# Mutating a minibinder against a DRTGG domain-containing protein

Our target is a DRTGG domain-containing protein from Erysipelotrichaceae: MRADEITGAVHAVTLHTADAGWKEKEYSAAFATDLMSDALAMIQKSPESTVLITGLCNAQVLRTAEMLDVNLVIIVRGKHLSDLDLSIADEMNISLFSTDLTMYETCGILYEKGLHGI

We start from this 68-residue minibinder: QKKSKLSLKEILKEFKLVAKIFVKERGLDPDTQDEMFDVLDRIFKKNGNSESVKRELIRAMREFLRKQ

The two are predicted to dock like this:
Amino acid sequence: MRADEITGAVHAVTLHTADAGWKEKEYSAAFATDLMSDALAMIQKSPESTVLITGLCNAQVLRTAEMLDVNLVIIVRGKHLSDLDLSIADEMNISLFSTDLTMYETCGILYEKGLHGI
Amino acid sequence: QKKSKLSLKEILKEFKLVAKIFVKERGLDPDTQDEMFDVLDRIFKKNGNSESVKRELIRAMREFLRKQ
């Protein structure tokens, strides 16, 4: 499932984008968590093709995604990072989006479209 | 393959910041944070000039947290 299909399906707004070509990147799995230590434990095999879905809205999400080589992150419940926290992403190659949906709604929509769990 | 925009030295700093988050999430004590930092420092000293240092730091963090 392409990044632009994923973000479109959940009506996400752009907070930050990776390098040119981010829209065409293919993703094969998603993982939803509010604990970044669980993202570390669970996202092992294909982090570059795994979407991270989280209710956390802080710079720690960006740092964890960068560490894991996760390049697409969706923040749920309409949260936005501050400009200061977003400036950290300028040194990273991460696409970061926000949706007004809850975590369960976001996961449900994407799962029905064929983007399954890790 | 994605390239990191951070230098190798900056990578260690970022791993320590993230390690603090993991310790807090797991309810671990401050002594455990210091032990984790010592592990990260040791891995970086051994591998700090290697392109594989990030992978080794991730492996070390996963193993450390698994044992807690």

Every structure and every verdict on binding here comes from computation rather than experiment.

## Step 1: Leu65→Tyr

We begin in the binder's third helix, where Leu65 only grazes the target's Leu40. With tyrosine there, the design scores below the starting sequence.

The new ring does find partners, resting against the target's Ser37 and Ala41 and hydrogen bonding to Asp38, while the binder's Lys5 gains a backbone bond to Glu91. But the binder's Phe22 loses its packing against Met36, Leu40 and Met67. We have probably traded central hydrophobic contact for gains at the rim, and we keep leucine.

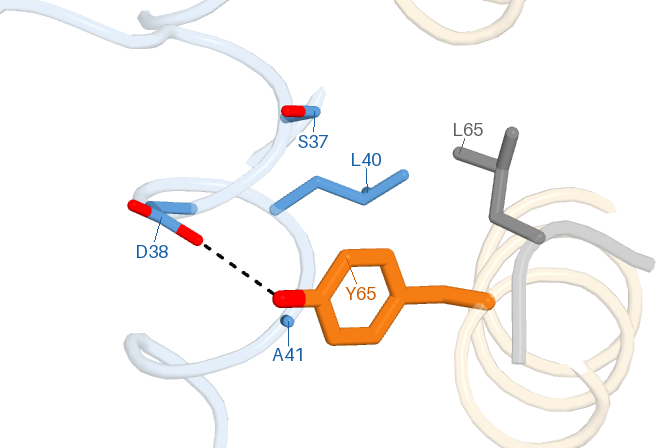
Leu65→Tyr beside the target's Ser37, Asp38, Leu40 and Ala41, with the old side chain gray, the new one orange and target residues blue. Each close-up shows one of several predicted models, with close polar atoms joined by dashes; a bond that most other predictions lack is treated as absent in the text.

## Step 2: Ile21→Phe

In the first helix, Ile21 leans on the target's Gln60. Phenylalanine here is predicted to strengthen binding, and this design becomes the current lead.

The ring keeps Gln60 and also reaches the target's Met36 and Leu56. It seems to cover a hydrophobic patch that isoleucine is too short to reach.

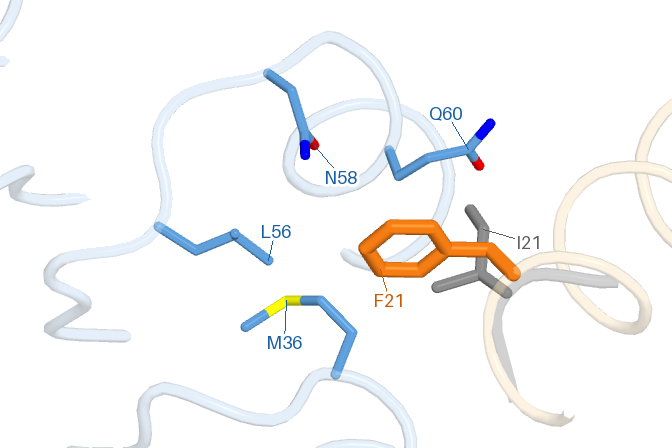
Ile21→Phe with the target's Met36, Leu56, Asn58 and Gln60.

## Step 3: Leu17→Phe, Arg62→Lys and Leu65→Met

Now three mutations come together. Leu17 lies against the target's Arg63. Arg62 hydrogen bonds to the backbone of Leu40 and Ile43 and packs against Leu40 and Gln44, while Leu65 brushes Ser37 and Leu40. The combination scores below the current lead and is dropped.

Phe17 gives up Arg63 and hardly reaches Gln60. Lys62 retains the Ile43 bond and Leu40 packing, but loses the Leu40 bond and Gln44. Met65 settles against Leu40. Elsewhere, the binder's Arg26 and Arg66 gain contacts as its Phe21 and Lys54 lose some. Lysine may bridge backbone oxygens less well than arginine does, but we cannot assign the blame to any one mutation.

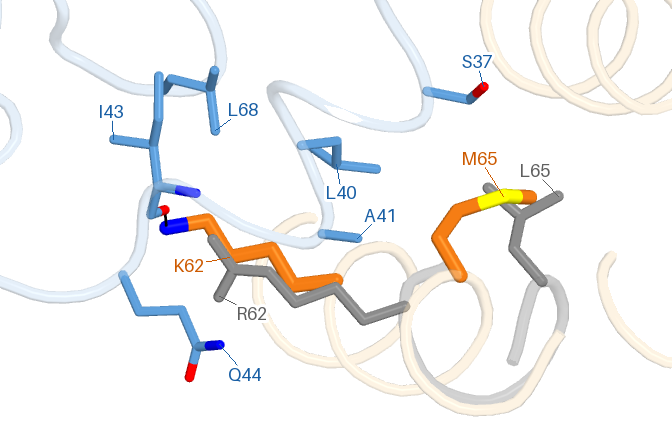
Arg62→Lys and Leu65→Met near the target's Ser37, Leu40, Ala41, Ile43, Gln44 and Leu68.

## Step 4: Leu65→Ile

Next, Leu65, still in light contact with the target's Ser37 and Leu40, becomes its isomer. The prediction is weaker binding, so leucine stays.

Isoleucine makes the same faint contacts, though the binder's Lys54 loses a hydrogen bond to the backbone of the target's Met67. A side chain branched close to the backbone suits a helix less well, which may contribute.

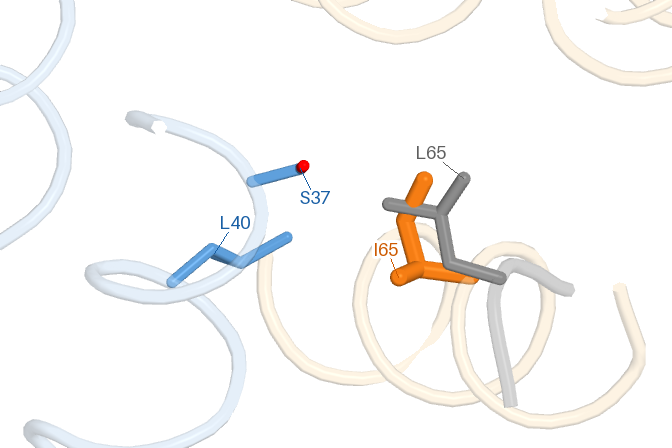
Leu65→Ile opposite the target's Ser37 and Leu40.

## Step 5: Asn47→Pro

Asn47 sits in a binder loop and has no lasting contact with the target. The proline version scores below the current lead, and we set it aside.

Proline makes no contact either, and the binder's Leu65 actually sits closer against the target's Ser37. The contacts don't explain this result; perhaps proline restricts the loop's shape.

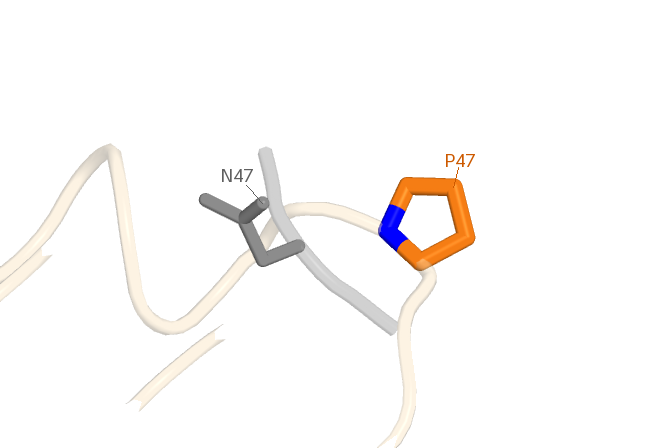
Asn47→Pro, with no target residue near enough to draw.

## Step 6: Phe22→Tyr, Ile58→Val and Glu63→Asp

Phe22, in the first helix, nestles against the target's Met36, Ser37 and Leu40. In the third helix, Ile58 touches the target's Met67, and Glu63 has no regular partner. Together these mutations score above the current lead, and we carry all three forward.

Tyr22 preserves the ring's packing and adds a hydrogen bond to the target's Thr64. Val58 still meets Met67, and Asp63 stays out of contact. The binder's Arg26 gains a bond to the Ser37 backbone, while its Met61 leaves Met67 and Lys54 loses its bond to that residue's backbone. A hydroxyl finding a polar partner beside a hydrophobic patch is an attractive explanation, but no variant tests it alone.

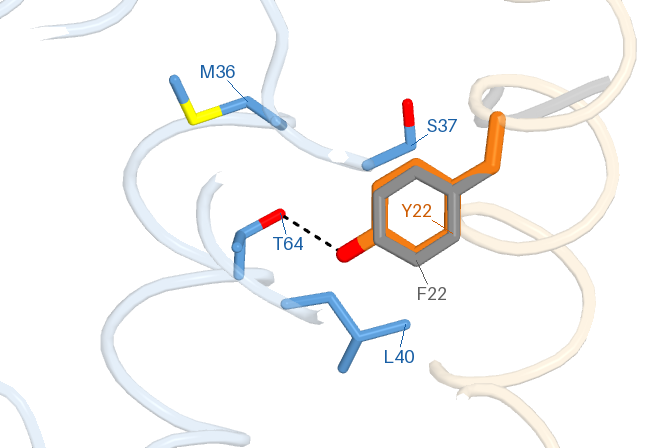
Phe22→Tyr among the target's Met36, Ser37, Leu40 and Thr64.

## Step 7: Ser7→Arg

Ser7, in the binder's opening loop, makes no consistent contact with the target. Arginine leaves predicted binding about the same, and we keep serine.

The longer side chain just reaches the target's Glu91. The charges are complementary, but such a glancing encounter is probably worth little.

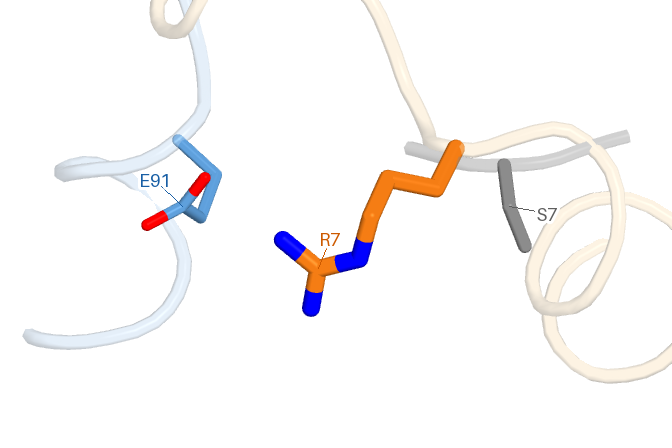
Ser7→Arg and the target's Glu91.

## Step 8: Val18→Leu

Back in the first helix, Val18 fits against the target's Arg63 and Met67. Lengthening it to leucine is predicted to weaken binding, so valine remains.

Leucine touches the same residues, but contacts shift around it. The binder's Arg62 and Leu65 gain packing, while its Glu14 loses packing with Arg63, Lys2 leaves Asn93, and Arg26 loses its bond to the Ser37 backbone. The extra bulk may nudge the helix out of place.

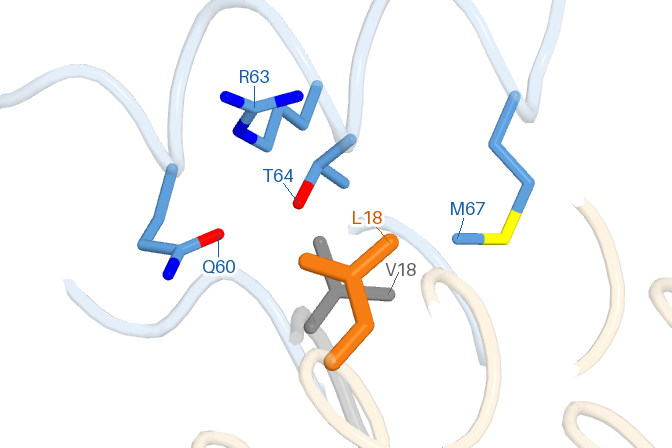
Val18→Leu facing the target's Gln60, Arg63, Thr64 and Met67.

## Step 9: Phe15→Ala

One helical turn earlier, Phe15 also rests on the target's Met67. Cut back to alanine, it gives a design that scores above the current lead and takes its place.

Alanine still touches Met67, although the binder's Val18 no longer does. Look at what appears elsewhere: the binder's Lys54 forms a salt bridge with the target's Glu66, Leu6 packs against that same glutamate, and Lys5 makes a backbone hydrogen bond with Glu91. Removing the ring plausibly lets this end of the binder settle closer.

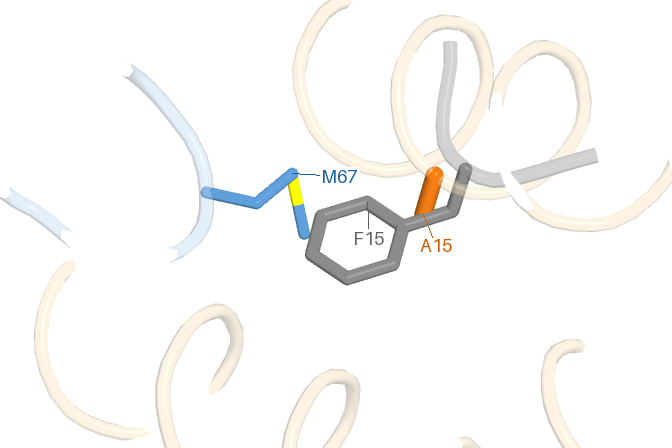
Phe15→Ala next to the target's Met67.

## Step 10: Leu8→Met

Leu8, early in the first helix, has no steady partner on the target. Methionine scores about level with the current lead and is not adopted.

It too stays clear of the target, which probably explains the indifference. The binder's Arg62 loses some packing on the target's Leu40, at no evident cost.

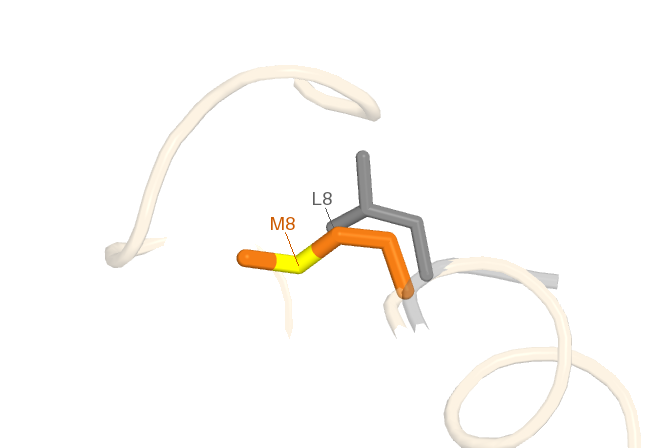
Leu8→Met, with no target residue within drawing range.

## Step 11: Asp31→Glu

In the second helix, Asp31 is also off the interface. Glutamate makes no real difference to predicted binding, so we retain aspartate.

The mutation conserves the charge and makes no contact itself. A salt bridge appears between the binder's Lys2 and the target's Asp19, apparently without benefit.

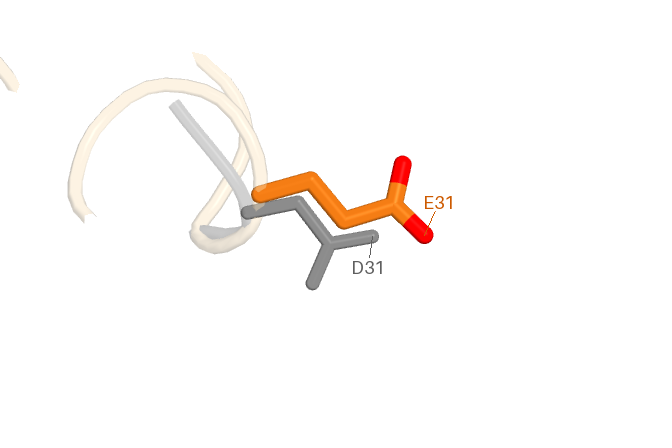
Asp31→Glu, with no target residue close by to show.

## Step 12: Lys54→Ala

Lys54, in the third helix, forms salt bridges with the target's Glu66 and Asp69, hydrogen bonds to the Glu66 backbone and lies against Met67. The alanine variant scores far below the current lead and is discarded.

Alanine holds none of these contacts. The binder's Ser4 and Leu6 also let go of Glu66, and Ala15 leaves Met67; new packing by Arg62 and Leu65 does not compensate. The lysine's long, positively charged side chain appears to anchor this whole region on an acidic patch.

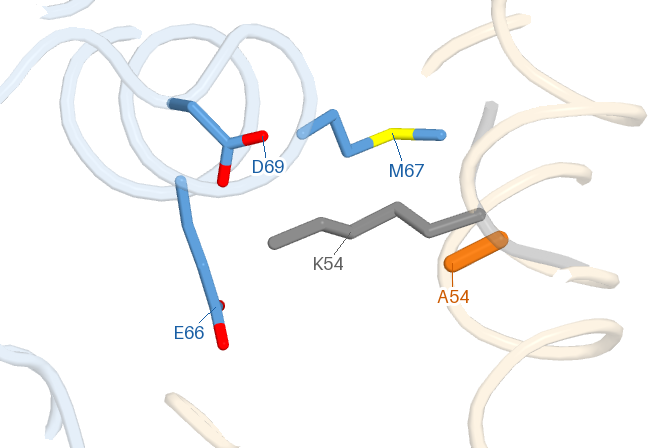
Lys54→Ala with the target's Glu66, Met67 and Asp69.

## Step 13: Lys9→Glu

Here we reverse the charge at Lys9, a first-helix residue that does not engage the target. Predicted binding hardly moves, and lysine stays.

Glutamate finds no partner either, suggesting that charge matters little at this position.

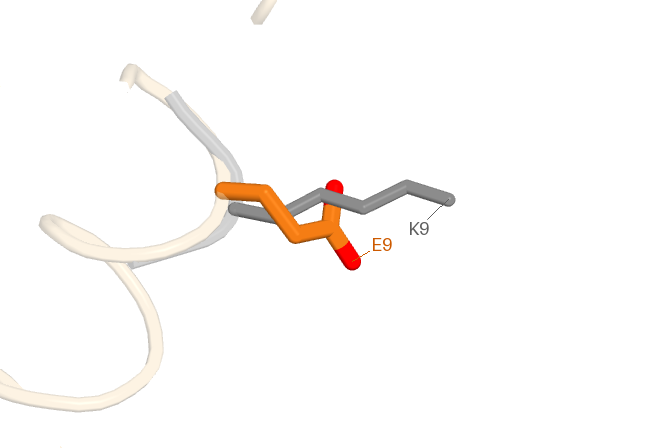
Lys9→Glu, with no target residue near enough to appear.

## Step 14: Phe37→Asn

The binder's Phe37 belongs to the second helix and has no sustained target contact. With asparagine, the design scores on a par with the current lead, which we keep.

Asparagine is likewise out of contact, so the interface seems unaffected. That tells us little about whether the binder's own fold would miss the ring.

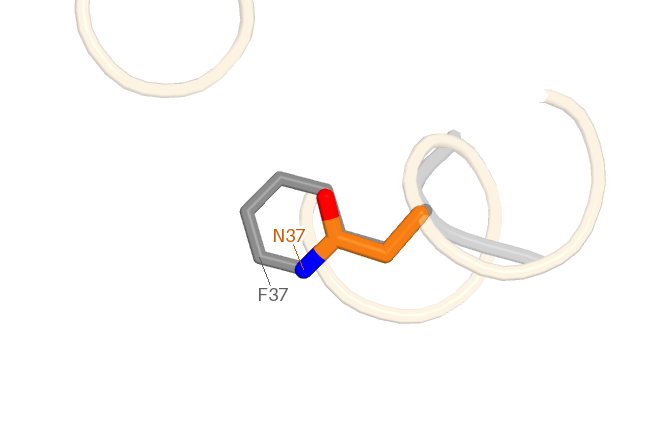
Phe37→Asn, shown without target residues because none is close.

## Step 15: Gln1→Ser, Lys2→Arg and Leu17→Glu

At the binder's tip, Gln1 skims the target's Asp19 through Trp22, along with Lys25 and Asn93, and Lys2 brushes Asn93. Leu17 still lies against Arg63. Changing all three leaves predicted binding essentially unchanged, so none is kept.

Arg2 packs against Asp19 and Asn93, with a salt bridge to the former and a backbone hydrogen bond to the latter, and the binder's Glu14 picks up Met92. Ser1 only grazes Glu48, and Glu17 only grazes Gln60 and Arg63. Gains and losses may cancel, or each may simply be small.

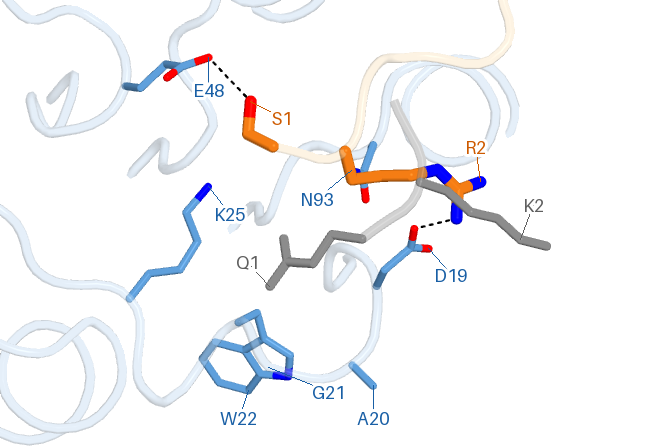
Lys2→Arg and Gln1→Ser near the target's Asp19, Ala20, Gly21, Trp22, Lys25, Glu48 and Asn93.

## Step 16: Val58→Trp

Val58 sits against the target's Met67, one turn from the binder's Lys54. Tryptophan is predicted to weaken binding sharply, and we keep valine.

The large ring still contacts Met67, but the binder's Ser4 and Leu6 lose Glu66, and Lys5 loses its backbone bond to Glu91. Where isoleucine and valine fit, tryptophan probably acts as a wedge, displacing the binder's opening loop from the target.

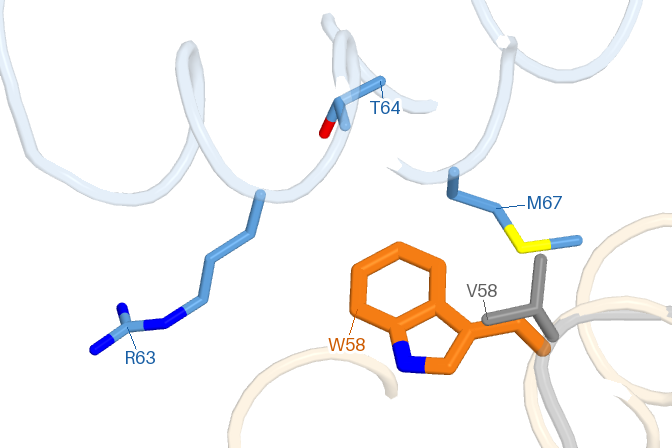
Val58→Trp, with the old binder laid onto the new pose, beside the target's Arg63, Thr64 and Met67.

## The final design

The best design overall comes from step 9 and carries Phe15→Ala, Ile21→Phe, Phe22→Tyr, Ile58→Val and Glu63→Asp. It scores far above the start, and its interface is predicted with confidence.

Here is its sequence: QKKSKLSLKEILKEAKLVAKFYVKERGLDPDTQDEMFDVLDRIFKKNGNSESVKRELVRAMRDFLRKQ

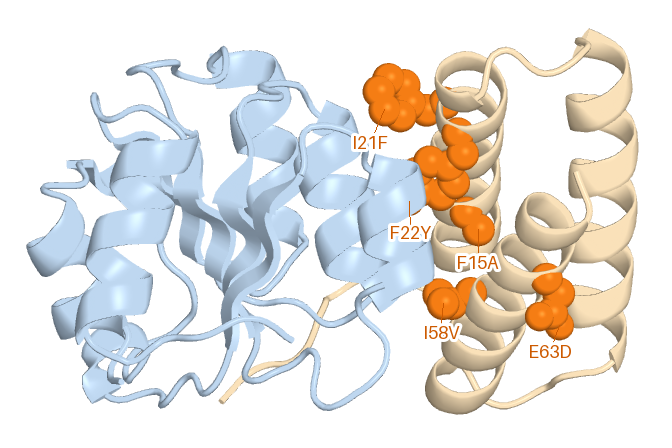
The whole final complex, with the target pale blue, the binder pale orange and side chains that differ from the start as orange spheres.

## What this target wants

The predictions favor a binder that works through its first and third helices, with aromatic rings over the target's Met36. Phe21 extends to Leu56 and Gln60, while Tyr22, adopted alongside other mutations, covers Leu40 and bonds to Thr64. Around the target's Met67 and Arg63, they favor compact side chains: Ala15, Val18 and Val58.

Charged residues frame this packing. The clearest case is the binder's Lys54, reaching Glu66 and Asp69. In the model, the binder's Glu14 also pairs with Arg63, Glu25 bonds to the Met36 backbone and Ser37, Arg26 meets Ser37 and Asp38, and Arg62 holds the backbone of Leu40 and Ile43, though none of these is tested alone.

The predictions argue against stripping away Lys54, adding bulk at binder positions 15, 18 or 58, putting proline at 47, or replacing Leu65 with tyrosine or isoleucine. Extra contacts at the rim bring little predicted gain, and they are a poor trade when the central packing gives way.